A binder for this site on the ParB/Sulfiredoxin domain-containing protein from Rhodospirillaceae had to satisfy several kinds of chemistry at once. An exposed strand edge offered backbone hydrogen bonds, while nonpolar side chains lay among charged residues and polar loops, so covering one group risked burying another without a partner. Structures and binding effects in this document come from prediction rather than measurement.

Target sequence: MKSAVYAFLYLDRMNVNQQVRERTLMPIKILQRRIEEVVLDCQILGYPKWMNTDCAMVAGDIKHAIKAGCFFSPDESRDPNSYMTAQDHAARVAWLIKFADLEKVTITIAENKVVDGNHRLSACIYSKIKVINCFVISTFSKVSVIAA

Starting binder sequence: MKEEEVWVSLDELERLRMLVKFILFLQEEMKKIKKSKSKEDRELFFKYEKGARKLKREVQKRQDKILS

Predicted starting complex, target first:
């Protein structure tokens, strides 16, 4: 860790190396993956679990939110100093089911974990969509090993 | 199933990697204190959760730019 941070800082100070870094192109993988494979790889049973929740969300919560017209837009905020309820999470999933283009949503995966996109993945699972676009990020940095 | 690669600068890739690493770090720290009854740990949990949410929004912003 500290050796990699030092190497990165050293490279950042050199003007020539900075120009090379900005012109060097690296690939990021975007994969359309089967959701059954994603949930297996990420060890998700049922629906994703949020750290910020009072209890696990289930399909019934989503169904209720849709029937009740409870839609929690991504632009809406909740009290940041308390857990979101399973109903709050379900309302955000319901919003995505109703208003989002679920064939185009992208989630972020690193180290076999859904880093971002639990609501989007949940919306796809509930809607019985078979595939999801995944932005796959490796946490290994080849540049960080140059000085180590 | 379709697979594609999007090409970004090395600097942008490293920024995304660092953001993702930090999100994963915060989530692991939150796991350690989630069940604590300590007032200090509860305050820290929500501070970490707020920080992780801010980092996730930054990742989304950068991904949107890459995909646009």
């Amino acid at each position: 860790m500290k050796s990699a941070v030092y190497a990165f800082l050293y490279l950042d100070r050199m003007n020539v190396n900075q120009q090379v870094r900005e012109r060097t192109l690296m690939p990021i993988k975007i994969l359309q993956r089967r959701i059954e494979e994603v949930v297996l790889d990420c060890q998700i049973l049922g629906y994703p679990k949020w750290m910020n929740t009072d209890c696990a969300m289930v399909a019934g919560d989503i169904k209720h939110a849709i029937k009740a017209g409870c839609f929690f837009s991504p632009d809406e905020s909740r009290d940041p100093n308390s857990y979101m309820t399973a109903q709050d999470h379900a309302a955000r999933v319901a919003w995505l089911i109703k208003f989002a283009d679920l064939e185009k949503v992208t989630i972020t995966i690193a180290e076999n974990k859904v880093v971002d996109g639990n609501h989007r993945l949940s919306a796809c699972i509930y809607s019985k969509i078979k595939v999801i676009n995944c932005f796959v990020i490796s946490t290994f940095s080849k540049v960080s090993v140059i000085a180590a | 199933m379709k697979e594609e690669e999007v090409w970004v600068s090395l600097d942008e890739l490293e920024r995304l990697r660092m953001l993702v690493k930090f999100i994963l770090f915060l989530q692991e720290e939150m796991k350690k204190i989630k069940k604590s009854k300590s007032k200090e740990d509860r305050e820290l949990f929500f501070k970490y959760e707020k920080g992780a949410r801010k980092l996730k929004r930054e990742v989304q912003k950068r991904q949107d730019k890459i995909l646009s």

The 68-residue minibinder comprised an N-terminal strand, paired with the target's strand edge, and two helices. A script chose the swaps, all in the binder, and each trial was built on and compared with the current lead, the best design up to that point.

## Trial 1

Glu49Asp + Lys56Gln altered the second helix, where Glu49 had rested against target Asn52 and Lys56 against target Asp116. With these swaps, the binder was expected to bind more tightly, and both were carried forward. Each position kept its contact and added a hydrogen bond, Asp49 to target Asn52 and Gln56 to the backbone of target Val115. Shorter polar side chains probably suited these partners, although neither swap was tested separately.

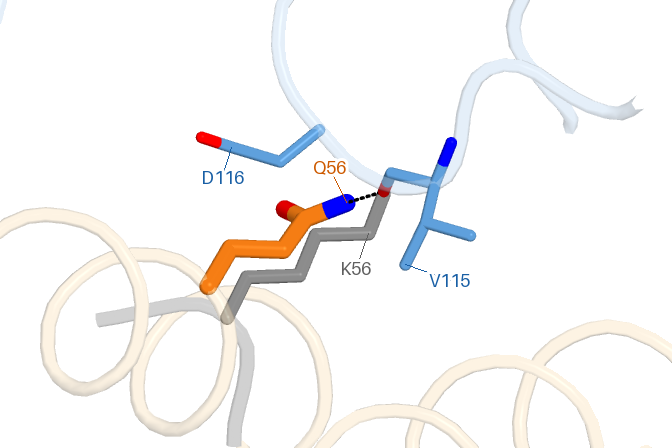
Lys56Gln beside target Val115 and Asp116, with the old side chain in gray, the new one in orange and target residues in blue. Throughout, dashed lines are the polar contacts of just the one model drawn; the discussion ignores those that don't recur across predictions.

## Trial 2

Trp7Met + Arg17Gln + Gln63Asn involved the strand and both helices. Trp7 had covered target Leu25, Met26 and Pro27; Arg17 had hydrogen-bonded to the target's Ser138 backbone; and Gln63 had bonded to target Thr108 while touching Phe135. Predictions suggested that this variant might well bind more tightly, and it became the current lead. The smaller residues preserved those interactions. Binder Glu14 gained a salt bridge with target Arg21, and binder Leu67 moved from target Ile30 to Phe135. A subtle reseating may have helped.

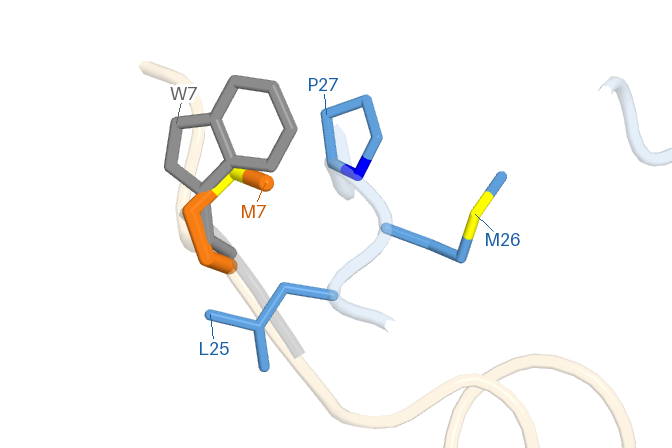
Trp7Met beside target Leu25, Met26 and Pro27.

## Trial 3

Phe46Tyr + Asn63Phe changed the second helix. Phe46 had lain against target Asn81, Ser82 and Tyr83, and Asn63 had bonded to target Thr108 beside Phe135. The variant looked like a worse binder in the model and was dropped. Tyr46 exchanged target Asn81 and Ser82 for Asn52, while Phe63 reached target Ile137 but could not hydrogen-bond to Thr108. Binder Lys34 also lost its bond to the target's Met51 backbone. The added nonpolar contact apparently did not compensate.

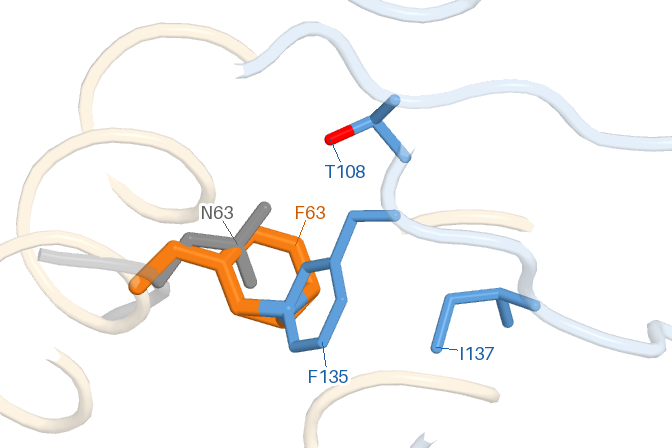
Asn63Phe beside target Thr108, Phe135 and Ile137.

## Trial 4

Val6Ile + Arg57Lys paired two conservative swaps. Strand residue Val6 had made a backbone bond with target Ile28 and touched Ile30, whereas Arg57, in the second helix, had no persistent partner. Predicted binding held, and the current lead was retained. Ile6 reproduced the valine's contacts, and Lys57 only grazed target Pro74. Both β-branched residues seemed to suit the strand.

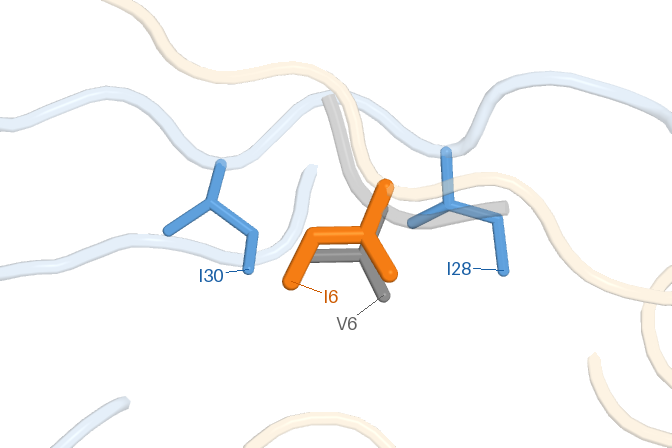
Val6Ile beside target Ile28 and Ile30.

## Trial 5

Lys2Tyr + Glu28Asp + Arg57Ser + Val59Phe spanned the binder. Lys2 had paired with the target's Gln32 backbone, Glu28 had formed a salt bridge with target Lys113, Arg57 had no regular partner, and Val59 had touched target Thr108. The variant was expected to bind much less tightly and was discarded. The backbone bond and salt bridge survived, and Phe59 extended to target Asp116, but binder Glu5, Val6 and Leu13 lost contacts along the target strand. The bulky ring may have shifted the binder, though its effect was not isolated.

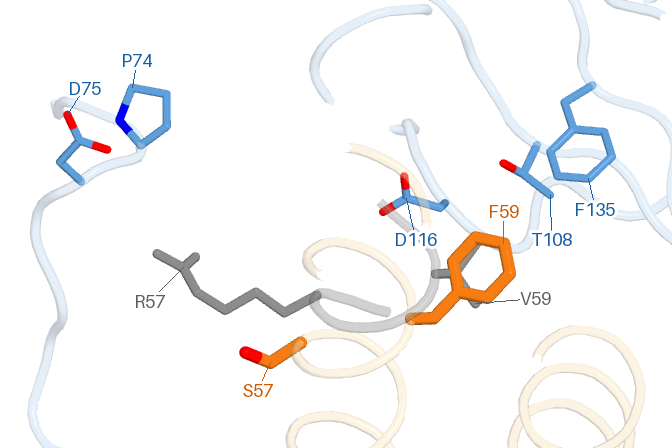
Val59Phe and Arg57Ser with target Pro74, Asp75, Thr108, Asp116 and Phe135.

## Trial 6

Val20Ala + Phe46Leu reduced a nonpolar side chain in each helix. Val20 had touched target Val115 and Ile137, and Phe46 the target loop from Asn81 to Tyr83. By prediction, the variant might well bind less tightly, so neither swap was kept. Ala20 reached only Val115, and Leu46 made no lasting contact. Both residues were probably too small to cover their patches.

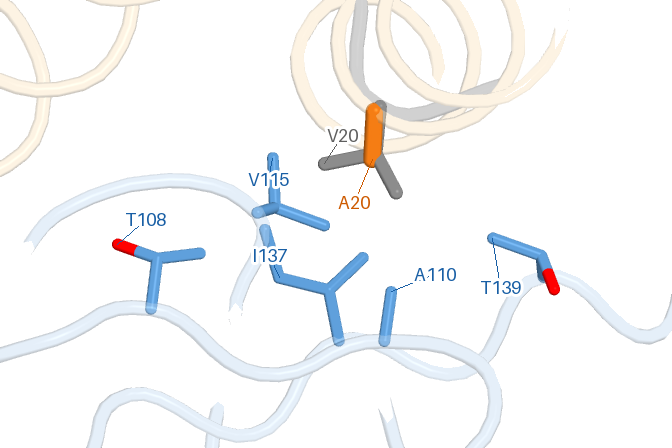
Val20Ala among target Thr108, Ala110, Val115, Ile137 and Thr139.

## Trial 7

Lys50Arg + Gln60Thr lay in the second helix, where Lys50 had touched target Pro80 and Gln60 had hydrogen-bonded to target Arg120. The modelled variant looked like neither a better nor a worse binder and was not adopted. Arg50 added a hydrogen bond to target Asn81, and Thr60 bonded to both Asp116 and Arg120 of the target. Such bonds may merely have replaced bonds to water.

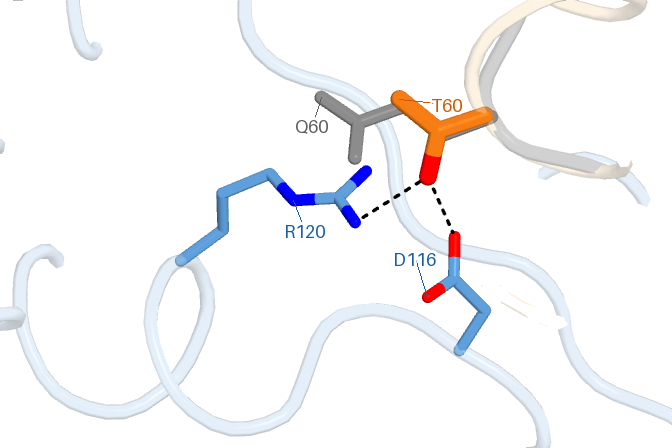
Gln60Thr beside target Asp116 and Arg120.

## Trial 8

Ser9Ala + Gln17Gly affected the end of the strand, where Ser9 had touched target Glu22, and the first helix, where Gln17 had bonded to the target's Ser138 backbone. Predicted binding worsened sharply, and the swaps were rejected. No reliable bound arrangement emerged, so new contacts could not be assigned. Serine often caps the start of a helix and glycine tends to loosen one, so either swap could have disturbed the fold.

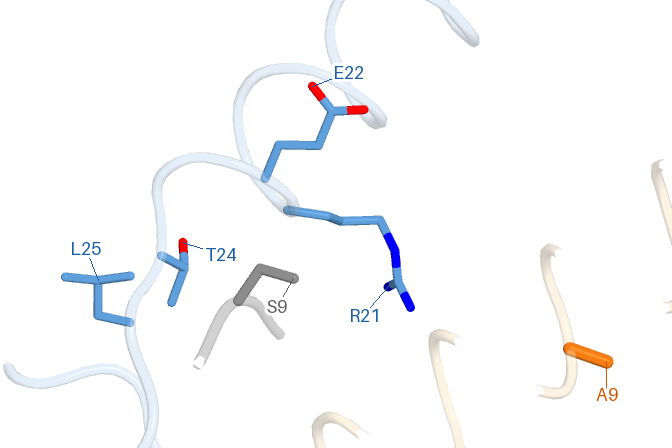
Ser9Ala, with the variant superimposed on the earlier design's pose, beside target Arg21, Glu22, Thr24 and Leu25.

## Trial 9

Glu4Ile + Asp11Lys + Leu13Lys + Gln27Asn altered the strand and first helix. Glu4 had paired with the target's Ile30 backbone, and Asp11 had formed a salt bridge with target Arg21 while lying near the like-charged Glu22. Leu13 had covered target Met26 and Ile28, and Gln27 had brushed target Met51 and Val115. With these swaps, the binder was expected to bind more tightly, and all four entered the current lead.

Lys11 formed a salt bridge with target Glu22, while Lys13 kept the leucine's contacts and bonded to the target's Pro27 backbone. Ile4 preserved the pairing, and Asn27 remained peripheral. Turning repulsion into attraction at Glu22 plausibly helped, as might isoleucine's preference for strands, even though binder Arg53 now lay near the like-charged target Arg92.

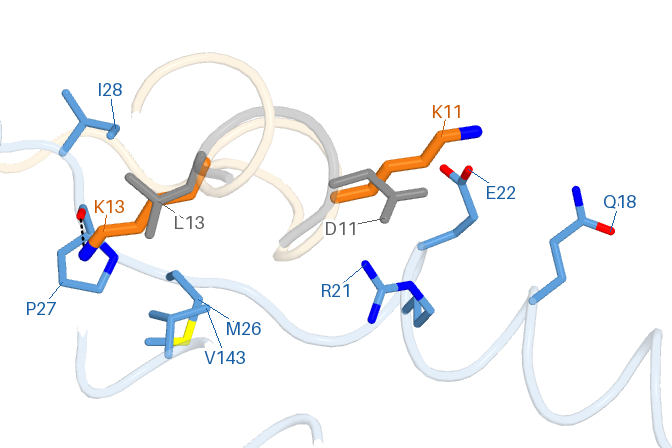
Leu13Lys and Asp11Lys with target Arg21, Glu22, Met26, Pro27 and Ile28.

## Trial 10

Val8Met + Leu67Phe enlarged two nonpolar residues. Val8 had paired with the target's Met26 backbone and touched Ile28; Leu67, at the end of the second helix, had touched target Phe135. The calculations indicated that the variant might well bind far less tightly, and it was set aside. Met8 now reached Phe135, Phe67 lay instead on target Ile30 and Thr106, and binder Lys13 lost its bond to target Pro27. Crowding near Phe135 was a possible cause.

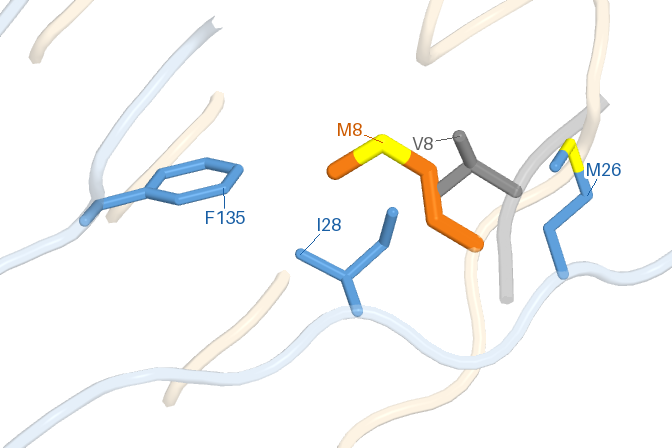
Val8Met beside target Met26, Ile28 and Phe135.

## Trial 11

Gln17Met + Phe45Thr + Gln56Met involved both helices. Gln17 and Gln56 had bonded to the target backbone at Ser138 and Val115, respectively, and Phe45 had covered target Met51, Asn52 and Tyr83. The variant looked like a worse binder in the prediction and was not kept. Neither methionine made the hydrogen bond, and Thr45 found no stable partner. The polar losses, the missing ring or both probably accounted for the decline.

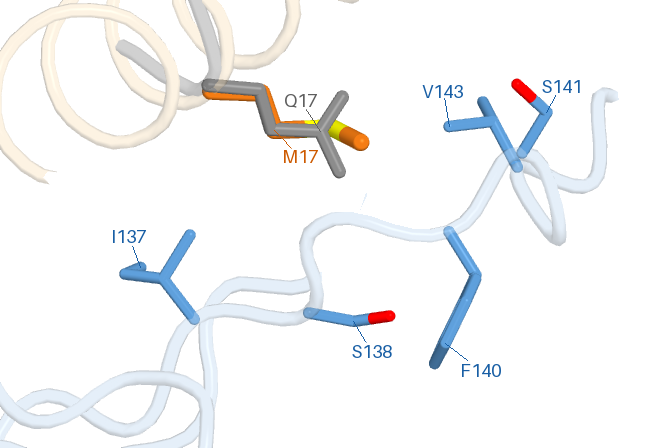
Gln17Met beside target Ile137, Ser138 and Phe140.

## Trial 12

Lys2Ser + Gln17Asn + Ile23Tyr + Phe46Ser again spanned the binder. Lys2 and Gln17 had bonded to the target backbone at Gln32 and Ser138, Ile23 had touched target Val115, and Phe46 the target's Asn81 to Tyr83 loop. Computed binding worsened, leaving the current lead in place. The first three positions kept those interactions, but Ser46 disengaged. Binder Phe45 also lost target Tyr83, and binder Lys21 its bond to target Thr139. As in trial 6, removing the ring at position 46 was a likely contributor.

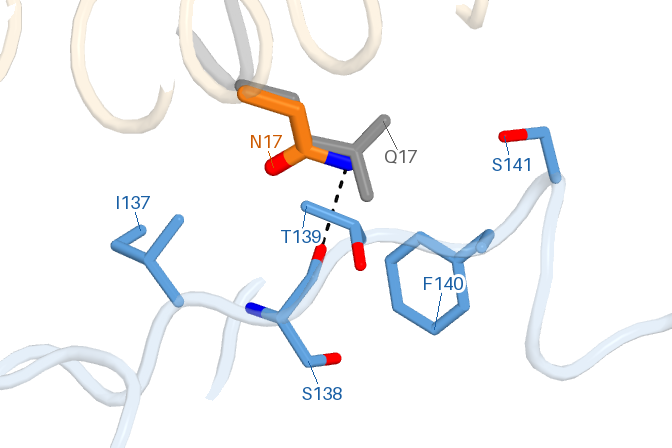
Gln17Asn beside target Ile137, Ser138 and Thr139.

## Trial 13

Glu5Ala + Val8Trp + Arg42Gln + Phe45Gln changed the strand and second helix. Glu5 had touched target Pro27, Val8 target Met26 and Ile28, and Phe45 target Met51, Asn52 and Tyr83; Arg42 had only skimmed target Asn81. The variant was expected to bind far less tightly and was abandoned. The model gave no dependable placement. Tryptophan may have been too large for position 8, consistent with trial 10, but the loss of Phe45 could also have mattered.

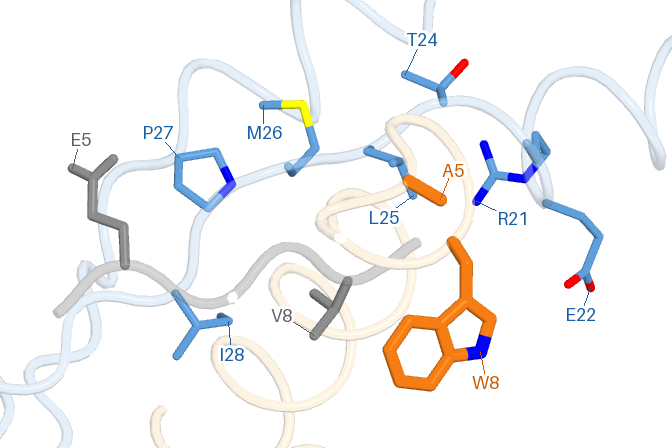
Val8Trp and Glu5Ala, with the variant overlaid on the earlier design's pose, beside target Leu25, Met26, Pro27 and Ile28.

## Trial 14

Met1Ser + Gln60Thr + Asn63Pro altered the N-terminus and second helix. Met1 had brushed target Gln32 and Glu37, Gln60 had engaged target Asp116 and Arg120, and Asn63 target Thr108 and Phe135. On the modelled evidence, the variant might well bind much less tightly, and it was rejected. Ser1 stayed marginal and Thr60 bonded to both partners, but Pro63 lost its contacts. Proline, which lacks the backbone NH needed within a helix, was the likeliest cause, since Thr60 had been tolerated in trial 7.

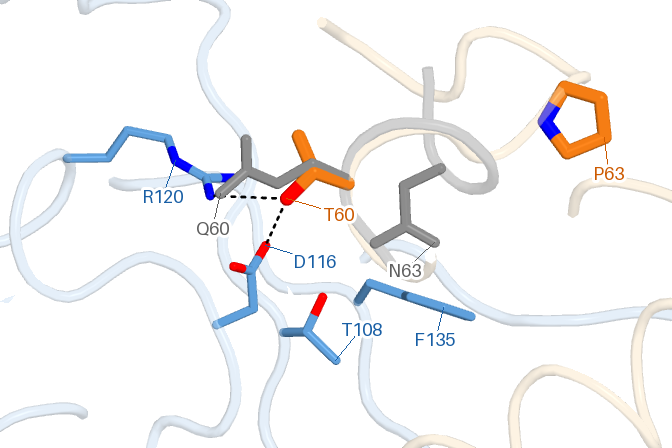
Gln60Thr and Asn63Pro with target Thr108, Asp116, Arg120 and Phe135.

## Trial 15

Met1Ser + Leu10Gln + Gln60Thr + Leu67Ala revisited Met1, near target Gln32, and Gln60, against target Asp116 and Arg120. Leu10, opening the first helix, had touched target Thr24 and Met26, and Leu67 target Phe135. The variant looked like an equivalent binder in the model and did not replace the current lead. Gln10 added a backbone bond to target Arg21, Thr60 kept both partners, Ala67 still touched Phe135, and Ser1 was free. Tolerance of Ser1 and Thr60 here further implicated proline in trial 14.

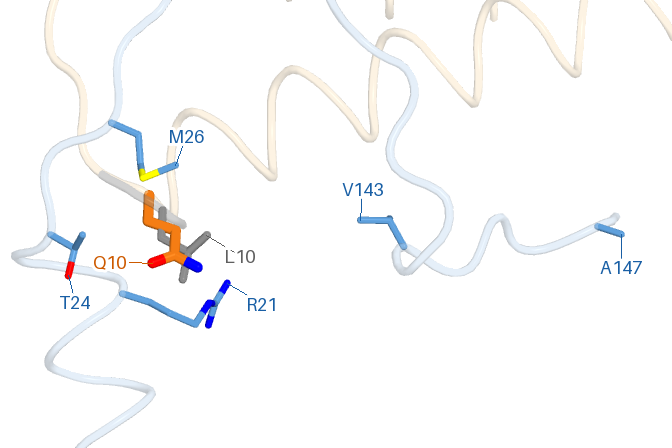
Leu10Gln beside target Arg21, Thr24 and Met26.

## Trial 16

Val6Trp + Lys11Tyr + Gln17Ser + Leu24His affected the strand and first helix. Val6 had paired with target Ile28, Lys11 had bridged to target Glu22, Gln17 had bonded to target Ser138, and Leu24 had covered target Glu111, Lys113 and Val115. Predicted binding worsened greatly, and the swaps were discarded. No credible complex was obtained, leaving the cause unresolved. Added bulk, loss of the salt bridge and a more polar residue against Val115 were all candidates.

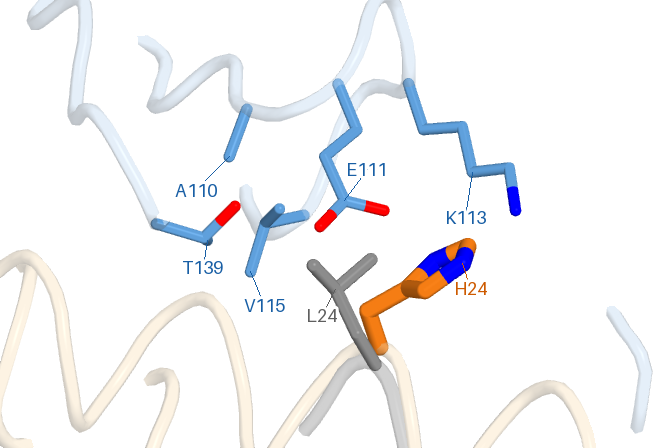
Leu24His, with the variant placed on the earlier design's pose, beside target Glu111, Lys113 and Val115.

## Trial 17

Leu10Gln + Lys13Ala lay early in the first helix. Leu10 had touched target Thr24 and Met26, while Lys13 had covered target Met26 and Ile28 and bonded to Pro27. With these swaps, the binder was expected to bind just as tightly, and the current lead stood. Gln10 again engaged target Arg21, whereas Ala13 retained only Met26. The lysine's additional contacts were therefore either dispensable or offset by the glutamine.

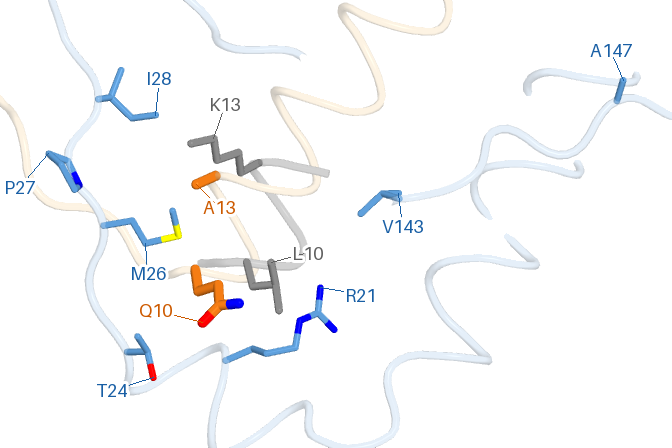
Leu10Gln and Lys13Ala with target Arg21, Thr24, Met26, Pro27 and Ile28.

## Trial 18

Ser9Gly + Lys21Arg + Lys50Asn + Ile66Glu replaced residues that had touched target Glu22, Thr139, Pro80 and Phe135, respectively. The prediction was that this variant might well bind less tightly, and it was not adopted. Arg21 added a hydrogen bond to target Ser141, and Asn50 one to the target's Pro80 backbone. However, Gly9 left Glu22, Glu66 left Phe135, and binder Leu24 lost target Lys113. Those losses probably outweighed the new bonds.

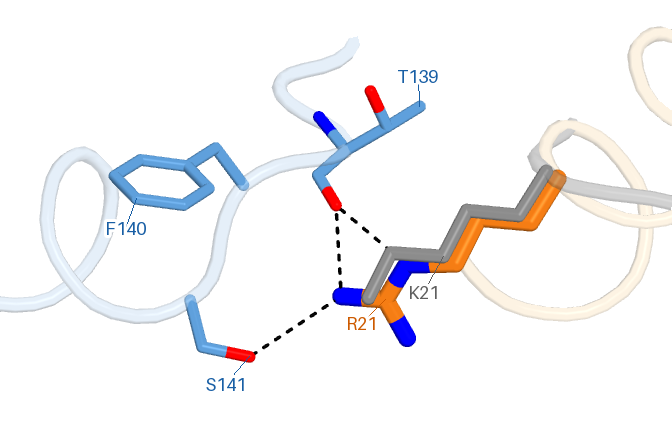
Lys21Arg beside target Thr139, Phe140 and Ser141.

## What the predictions favored

The best design overall came from trial 9 and was predicted to bind far better than the start, with a confidently modelled interface. It carried Glu4Ile + Trp7Met + Asp11Lys + Leu13Lys + Arg17Gln + Gln27Asn + Glu49Asp + Lys56Gln + Gln63Asn.

Final binder sequence: MKEIEVMVSLKEKERLQMLVKFILFLNEEMKKIKKSKSKEDRELFFKYDKGARKLQREVQKRNDKILS

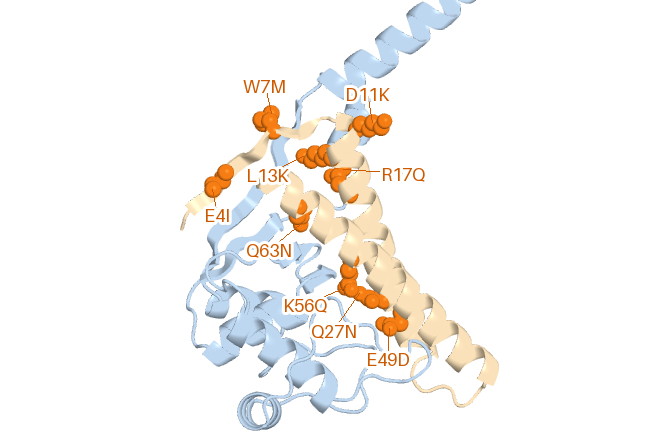
The final complex, with the target in pale blue, the binder in pale orange and side chains that differ from the start as orange spheres.

Because swaps were always grouped, preferences at single positions remained inferences. The predictions favored a strand pairing through binder positions 2, 4, 6 and 8 with target Gln32, Ile30, Ile28 and Met26, using compact β-branched residues at 6 and 8. They also favored nonpolar binder residues at 20, 23 and 24 over target Val115 and at 66 against target Phe135, and phenylalanines at 45 and 46 against the target's Met51 and Tyr83 loops.

Around these patches, the favored binder side chains were polar and matched to a partner: Gln17 and Gln56 to the target backbone at Ser138 and Val115, Asp49 to target Asn52, and Asn63 to target Thr108. Binder Lys11, Glu14 and Glu28 complemented the charges of target Glu22, Arg21 and Lys113. Binder positions 1, 10, 13 and 60 were more permissive, and extra hydrogen bonds did not ensure a predicted gain. The predictions argued against added bulk at binder positions 8 and 59, removal of the rings at 45 and 46, loss of Ser9, and glycine or proline within the helices.